A binder for this site on a PAS domain-containing protein from Bacteroidota had to satisfy two kinds of chemistry. The target's strands offered backbone groups in need of hydrogen-bond partners, while its side chains mixed greasy and aromatic surfaces with charged groups that are costly to bury unpaired. All structures and effects described here came from computation, with designs compared by interface score, and none was measured by experiment.

Target sequence: MTGKQQFEAVKDLLGNSGTYYLIAVNMSSNYTYVNKRYADIFKPIHGDLVGRHYAVTMHPDDQQTCQVVSQMAFSYPDSVFPATLRKYDGHGGFIITRWEYKAM

Starting sequence of the 93-residue minibinder: MVIMIFLMTDDGKLPDDFDTEEAKELFKKVLNMDEEDAAEIIREYLKEHPEHLFDVLRAFSLEAEKEGLSNNESVQSLLSLAFSQILDYLAEQ

The binder began with its first strand lying along the target's strands and its third and fourth helices against the surrounding surface. Every edit was made to the binder, and each design was compared with the parent sequence, the best one up to that point.

M8→T, in the binder's strand, was predicted to be harmless. Methionine had lain against target Y20 and E100, whereas threonine met target Y21, R98 and W99 and hydrogen-bonded to the R98 backbone. One set of contacts apparently substituted for the other, and the parent sequence stayed.

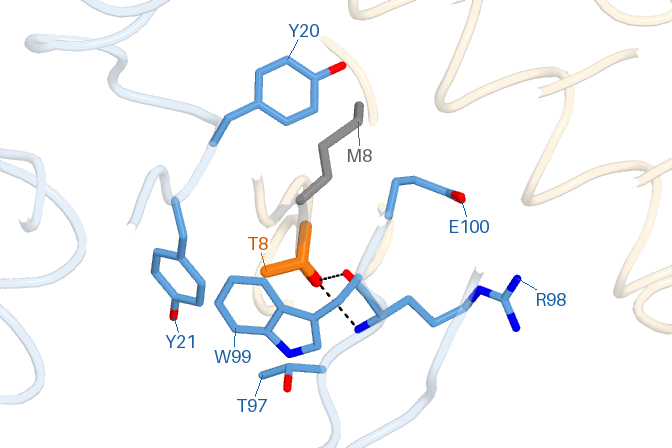
M8→T is shown near target Y20, Y21, R98 and E100, with the old side chain gray, the new one orange and target residues blue. Each close-up shows one of several predicted models, with close polar atoms joined by dashes; a bond that most other predictions lack is treated as absent in the text.

L7→G gave a better predicted binder. Leucine had rested on target W99, while glycine made a backbone hydrogen bond with target Y21. Along the same strand, binder V2, I3 and F6 gained contact with target V25, Y101 and Y20, respectively. Glycine usually makes a poor strand residue, but here removing the side chain probably let the backbones approach closely enough to pair. This became the parent sequence.

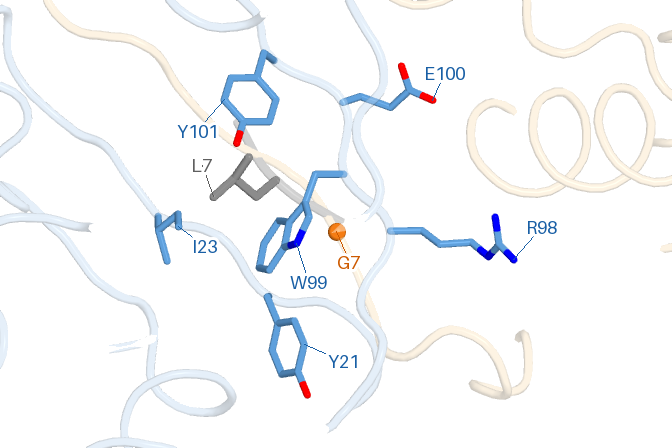
L7→G is shown with target Y21, I23 and W99.

D55→Y, in the third helix, was predicted to be very harmful and was dropped. Aspartate had hydrogen-bonded to target Y20, and tyrosine merely lay against T19 and Y20. Binder R58 also lost its contact with Y20. A large ring seemed a poor substitute for a compact hydrogen-bond acceptor.

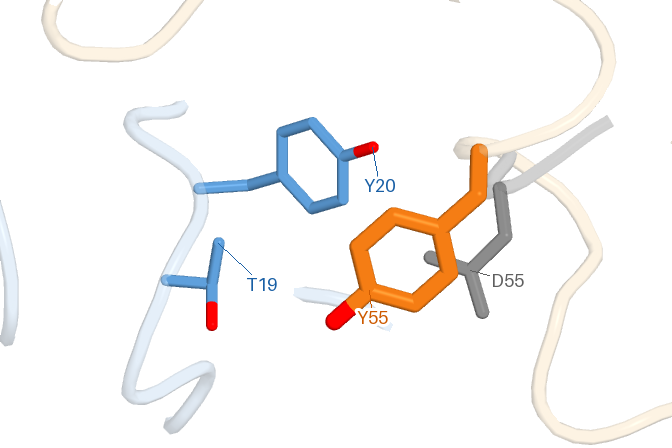
D55→Y is shown beside target T19 and Y20.

V2→P + M8→L + L87→V was inferior by the score. Proline kept the backbone bond to target M104 but lost valine's contacts with target A24 and V25. L8 behaved as methionine had, and V87, in the fourth helix, added target M1 to its Q6 contact. Binder I5 and F6 also lost contacts, suggesting a less snug strand, though no single edit could be blamed.

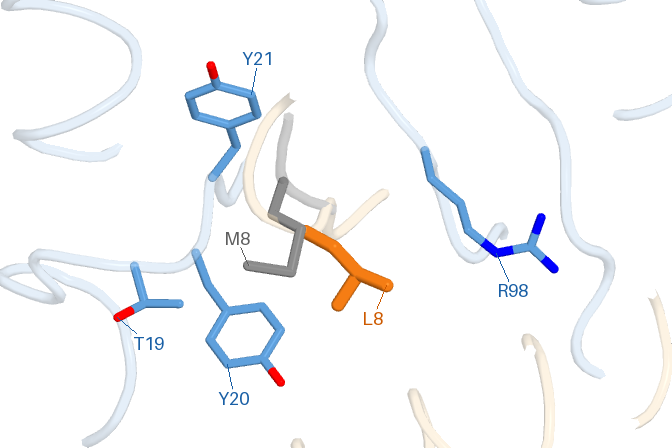
M8→L is shown with target T19, Y20, Y21 and R98.

V2→S + F6→M + G7→Q was expected to be a weaker binder. All of these strand positions lost their backbone hydrogen bonds, to target M104, E100 and Y21, respectively. Serine and glutamine only grazed the target, and methionine lay against target Y101. Restoring a side chain at position 7 may have pried the strands apart, but that edit was not tested alone.

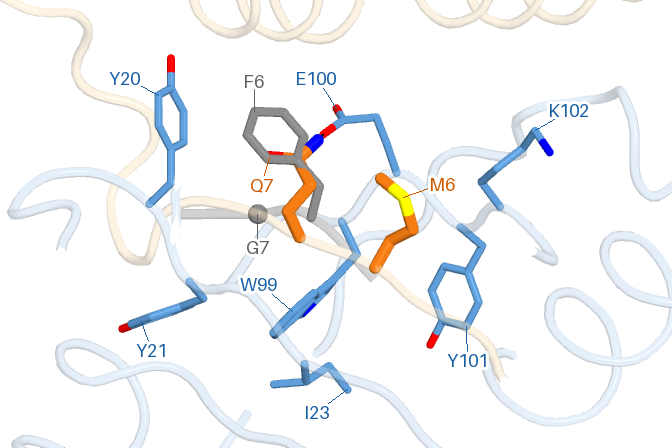
F6→M and G7→Q are shown among target Y20, Y21, W99, E100 and Y101.

D10→G + L53→F + L90→M produced a much poorer predicted binder. In the loop after the strand, glycine kept the backbone bond to target I96 but gave up aspartate's salt bridge with target R98 and its packing on both residues. Position 53 still only brushed target L13, and M90 added target V10 to its A9 contact. The lost charge pair was the likeliest cause, although the edits were not separated.

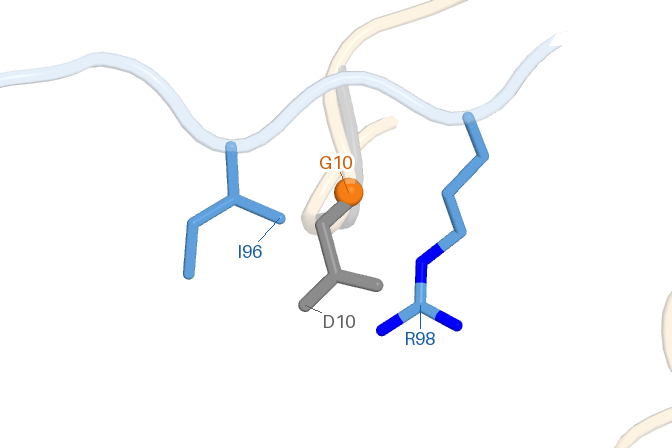
D10→G is shown with target I96 and R98.

P15→T + F54→H + S61→N was far inferior by the score. In the third helix, F54 had covered a hydrophobic patch formed by target V10, L13 and L14, and the more polar histidine left it for target Y20. Loop residue T15 made no lasting contact, while N61 kept the hydrogen bond to target E100 and reached target P82. Uncovering the patch probably contributed to the loss.

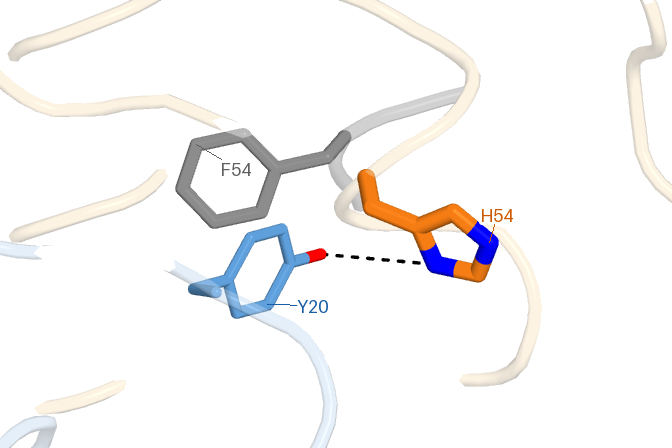
F54→H is shown near target Y20, with the old binder overlaid on the new pose.

V2→L + I5→V + A91→G scored level with the parent sequence, which was retained. Leucine traded target A24 and V25 for N26 and T32, V5 lost target V25, and glycine drew away from target M1 at the end of the fourth helix. Both strand positions kept their backbone bonds, which may explain the tolerance.

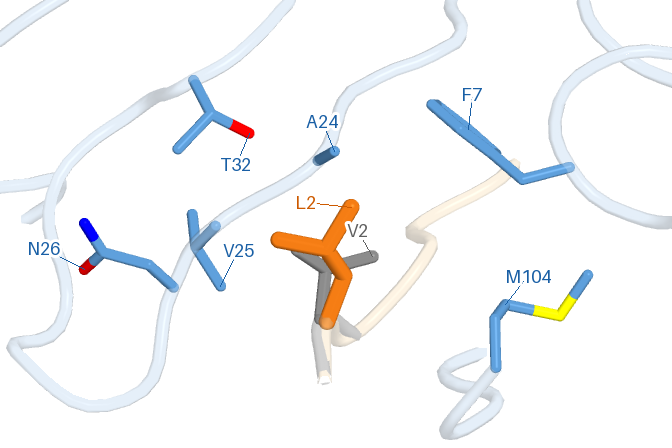
V2→L is shown with target A24, V25, N26, T32 and M104.

M1→I was predicted to be harmless but brought no gain. Methionine had touched target F74, whereas isoleucine only skimmed target N26, M27 and M104. The contact at the binder's tip appeared dispensable.

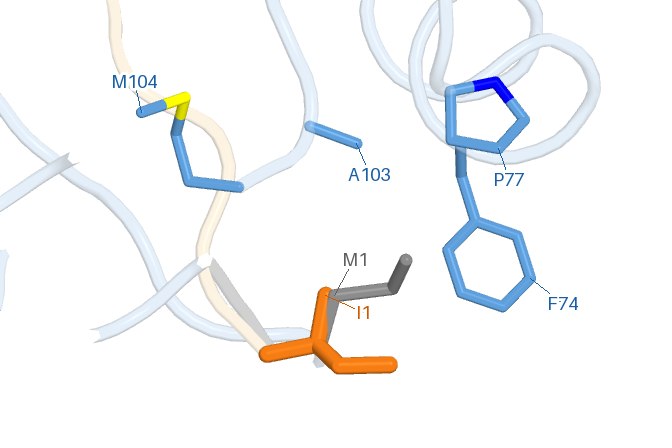
M1→I is shown near target F74 and M104.

I3→V + T9→E + L53→F was expected to bind about as well as the parent sequence and was not kept. Valine retained the backbone bond to target V25 but lost side-chain contact with V25 and S70. At the strand's end, glutamate added a hydrogen bond to target Y21 and a salt bridge with target R37, and F53 settled against target L13. Binder F6 lost contact with target L14 and Y20, so gains and losses may have cancelled.

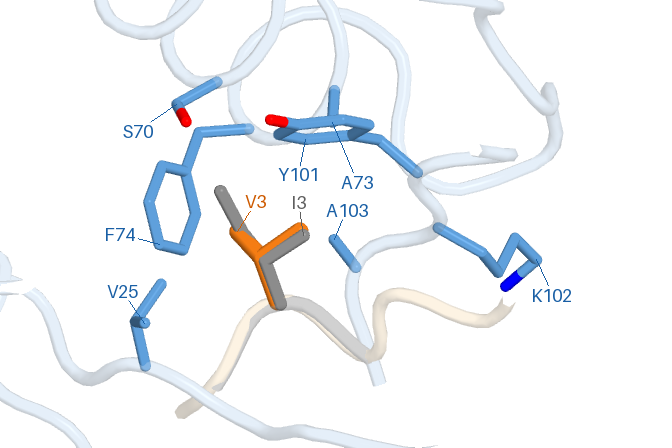
I3→V is shown with target V25, S70, A73, F74 and Y101.

M1→S + V2→P + F6→L was neither superior nor inferior by the score, so the parent sequence stood. Serine lost the packing on target F74, and proline exchanged target A24 and V25 for M104. Leucine kept target Y20 but no longer lay against L14 or E100. The backbone bonds to target M104 and E100 survived, again suggesting that side chains here could vary while the strand stayed paired.

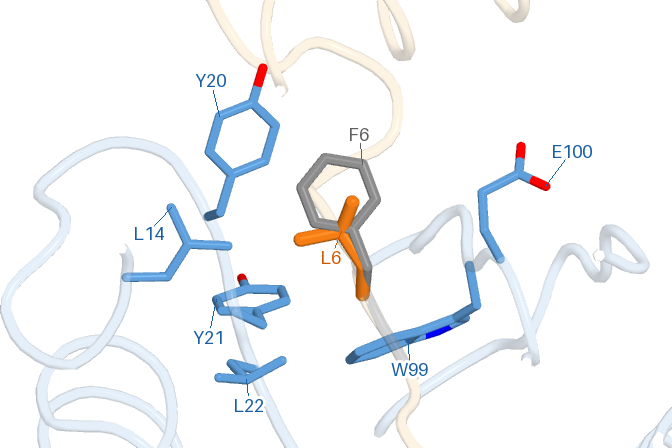
F6→L is shown among target L14, Y20, L22 and E100.

T9→D + L79→F + A91→V was expected to be a stronger binder. Threonine had touched target Y21 and I95. Aspartate gave up I95 but hydrogen-bonded to Y21 and formed a salt bridge with target R37. In the fourth helix, position 79 remained barely in contact, V91 moved from target M1 to Q5 and Q6, and nearby L90 gained target V10 and L13. The charge pair and the helix packing could both have helped, and the earlier glutamate design cautioned against crediting the acid alone. All three edits entered the parent sequence.

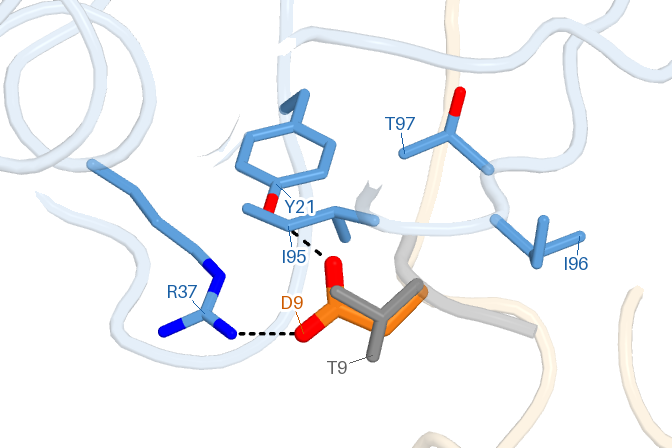
T9→D is shown with target Y21, R37 and I95.

E51→K was predicted to be harmless and was not carried forward. Neither side chain held a lasting contact with the target from this loop, which probably explained why reversing the charge mattered so little.

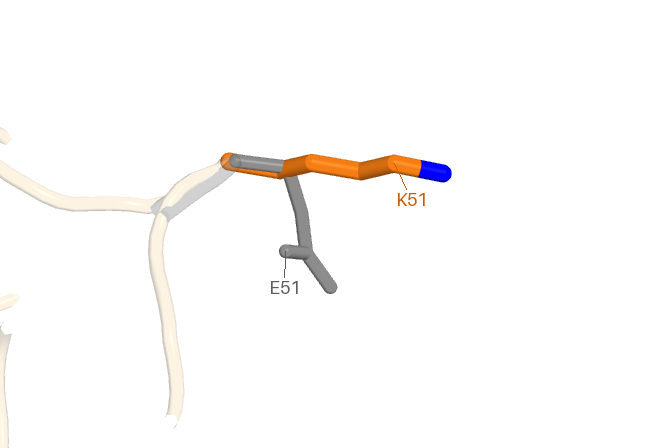
E51→K is shown with no target residue close enough to be drawn.

With S84→N, in the fourth helix, the score was essentially unchanged and the parent sequence remained. Serine had made no regular contact, and asparagine reached the backbone of target D78 with a hydrogen bond. Such a bond may do little more than replace one to water.

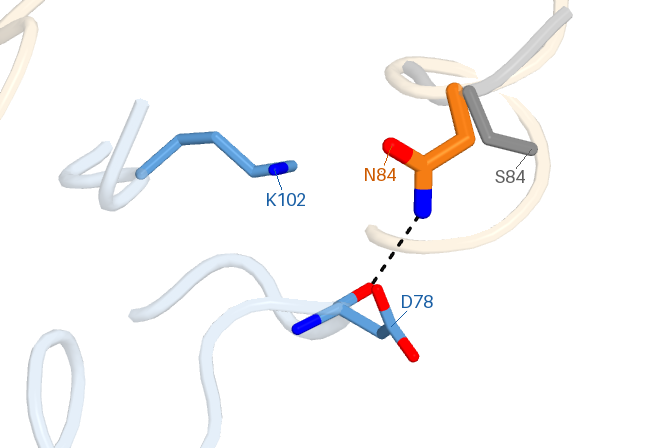
S84→N is shown near target D78 and K102.

D9→F was a poorer predicted binder and was discarded. Phenylalanine lay against target Y21, R37, I41 and I95, a broader footprint than aspartate's, but lost the hydrogen bond to Y21 and the salt bridge with R37. As a lone edit, it suggested that polar pairing was worth more here than added hydrophobic surface.

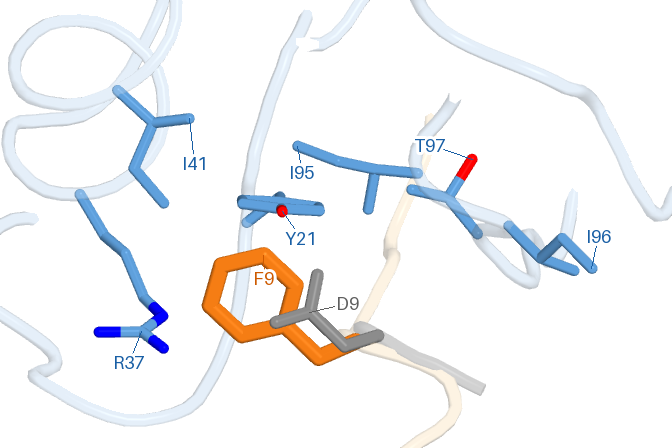
D9→F is shown with target Y21, R37, I41 and I95.

M8→W + F83→V + L87→H was predicted to be severely harmful. Tryptophan kept methionine's contacts and spread onto target R98 and E100. In the fourth helix, valine largely let go of target V80, histidine added target V10 and M104 to Q6, and binder S80 lost its hydrogen bond to the V80 backbone. Crowding at position 8, a loosened helix or a polar ring on greasy surface could each have been responsible.

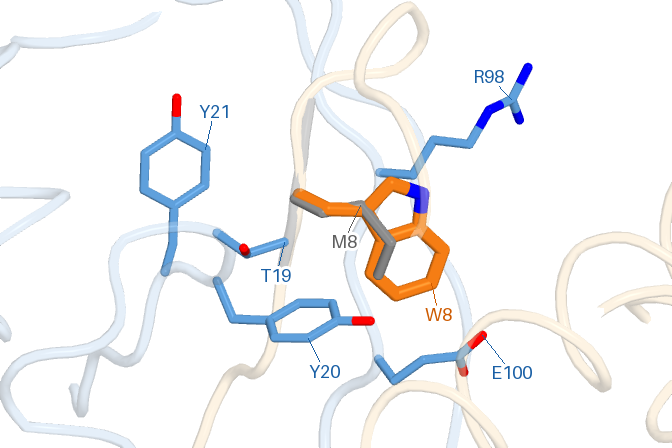
M8→W is shown among target Y20, R98 and E100.

F6→M + Q76→F + F83→M was superior by the score. M6 kept target L14 and the backbone bond to E100 while exchanging target Y20 for L22. In the fourth helix, glutamine had made no steady contact, but F76 lay against target S79 and F81, and M83 retained target V80. The new aromatic contact was a plausible source of the gain, though it was not isolated. Methionine at position 6 evidently could support strand pairing, which it had not done alongside S2 and Q7. These edits joined the parent sequence.

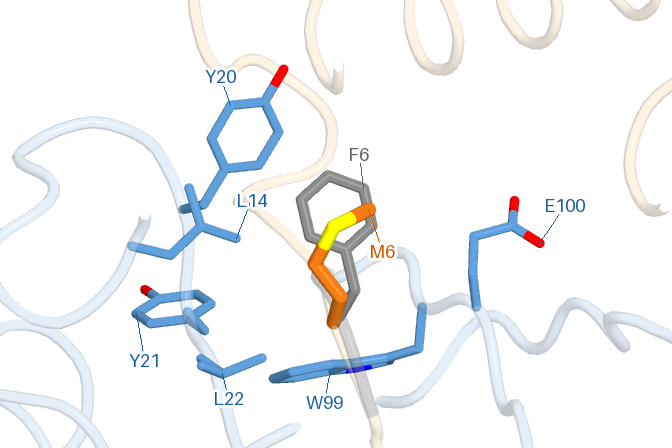
F6→M is shown with target L14, Y20, L22 and E100.

M8→L, this time alone, was predicted to be harmless and was not adopted. Leucine kept target Y20 and the backbone bond to R98 and added T19, while binder M6 lost target L14. This made leucine a less likely culprit in the earlier combination with P2 and V87.

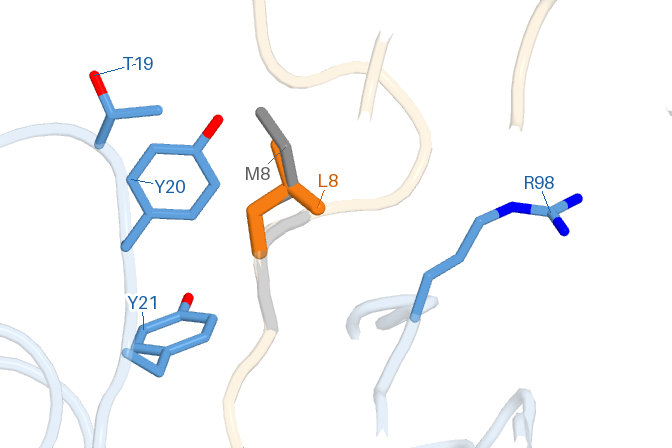
M8→L is shown beside target T19, Y20 and R98.

D10→T + R58→K + S84→N was expected to be a weaker binder. Threonine touched target I96 and T97 but lost both the salt bridge with R98 and the backbone bond to I96. In the third helix, K58 met target Y20 and avoided arginine's close approach to the like-charged target R98, while N84 again bonded to the target D78 backbone. Since S84→N alone had been neutral and the design with D10→G had also suffered, suspicion fell mainly on the missing aspartate.

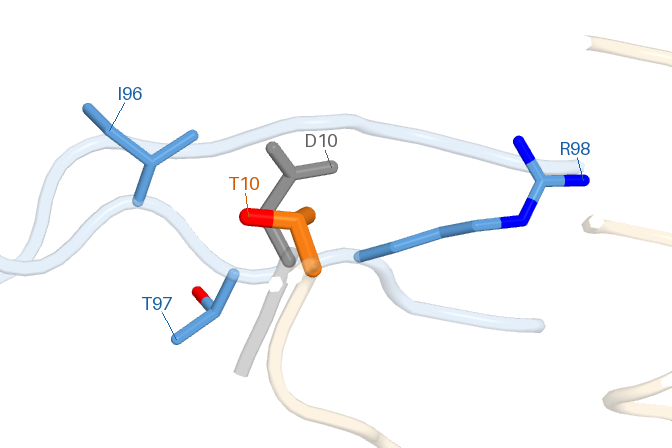
D10→T is shown with target I96, T97 and R98.

The best design overall carried F6→M + L7→G + T9→D + Q76→F + L79→F + F83→M + A91→V. It was a far better predicted binder than the starting sequence, and its interface was modelled with confidence.

Best sequence: MVIMIMGMDDDGKLPDDFDTEEAKELFKKVLNMDEEDAAEIIREYLKEHPEHLFDVLRAFSLEAEKEGLSNNESVFSLFSLAMSQILDYLVEQ

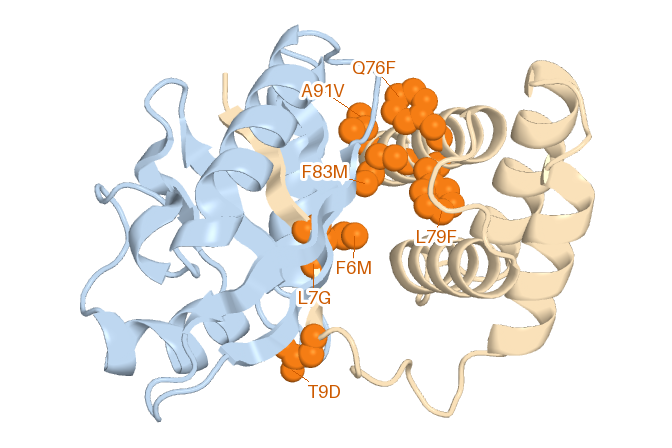
The whole complex is shown with the target pale blue, the binder pale orange and the side chains that differ from the start as orange spheres.

The predictions favored a binder whose first strand paired with target backbone on both sides, along Y21 to V25 and along I96 to M104. Glycine at binder position 7 suited that close fit, with hydrophobic residues at positions 2 to 6 and a moderately sized side chain at 8. Aspartates at 9 and 10 complemented target R37 and R98, the evidence being more direct for position 9. In the third helix, the predictions favored a compact acceptor at 55 for target Y20 and, less certainly, phenylalanine at 54 over target V10, L13 and L14. The fourth helix contributed nonpolar side chains at 76, 83, 87, 90 and 91, whose individual worth remained unresolved, while positions 1, 51 and 84 tolerated the changes tried. The changes to avoid were adding bulk at 7, putting aromatic rings in place of the aspartates at 9 and 55, and probably removing the acid at 10 or making position 54 polar.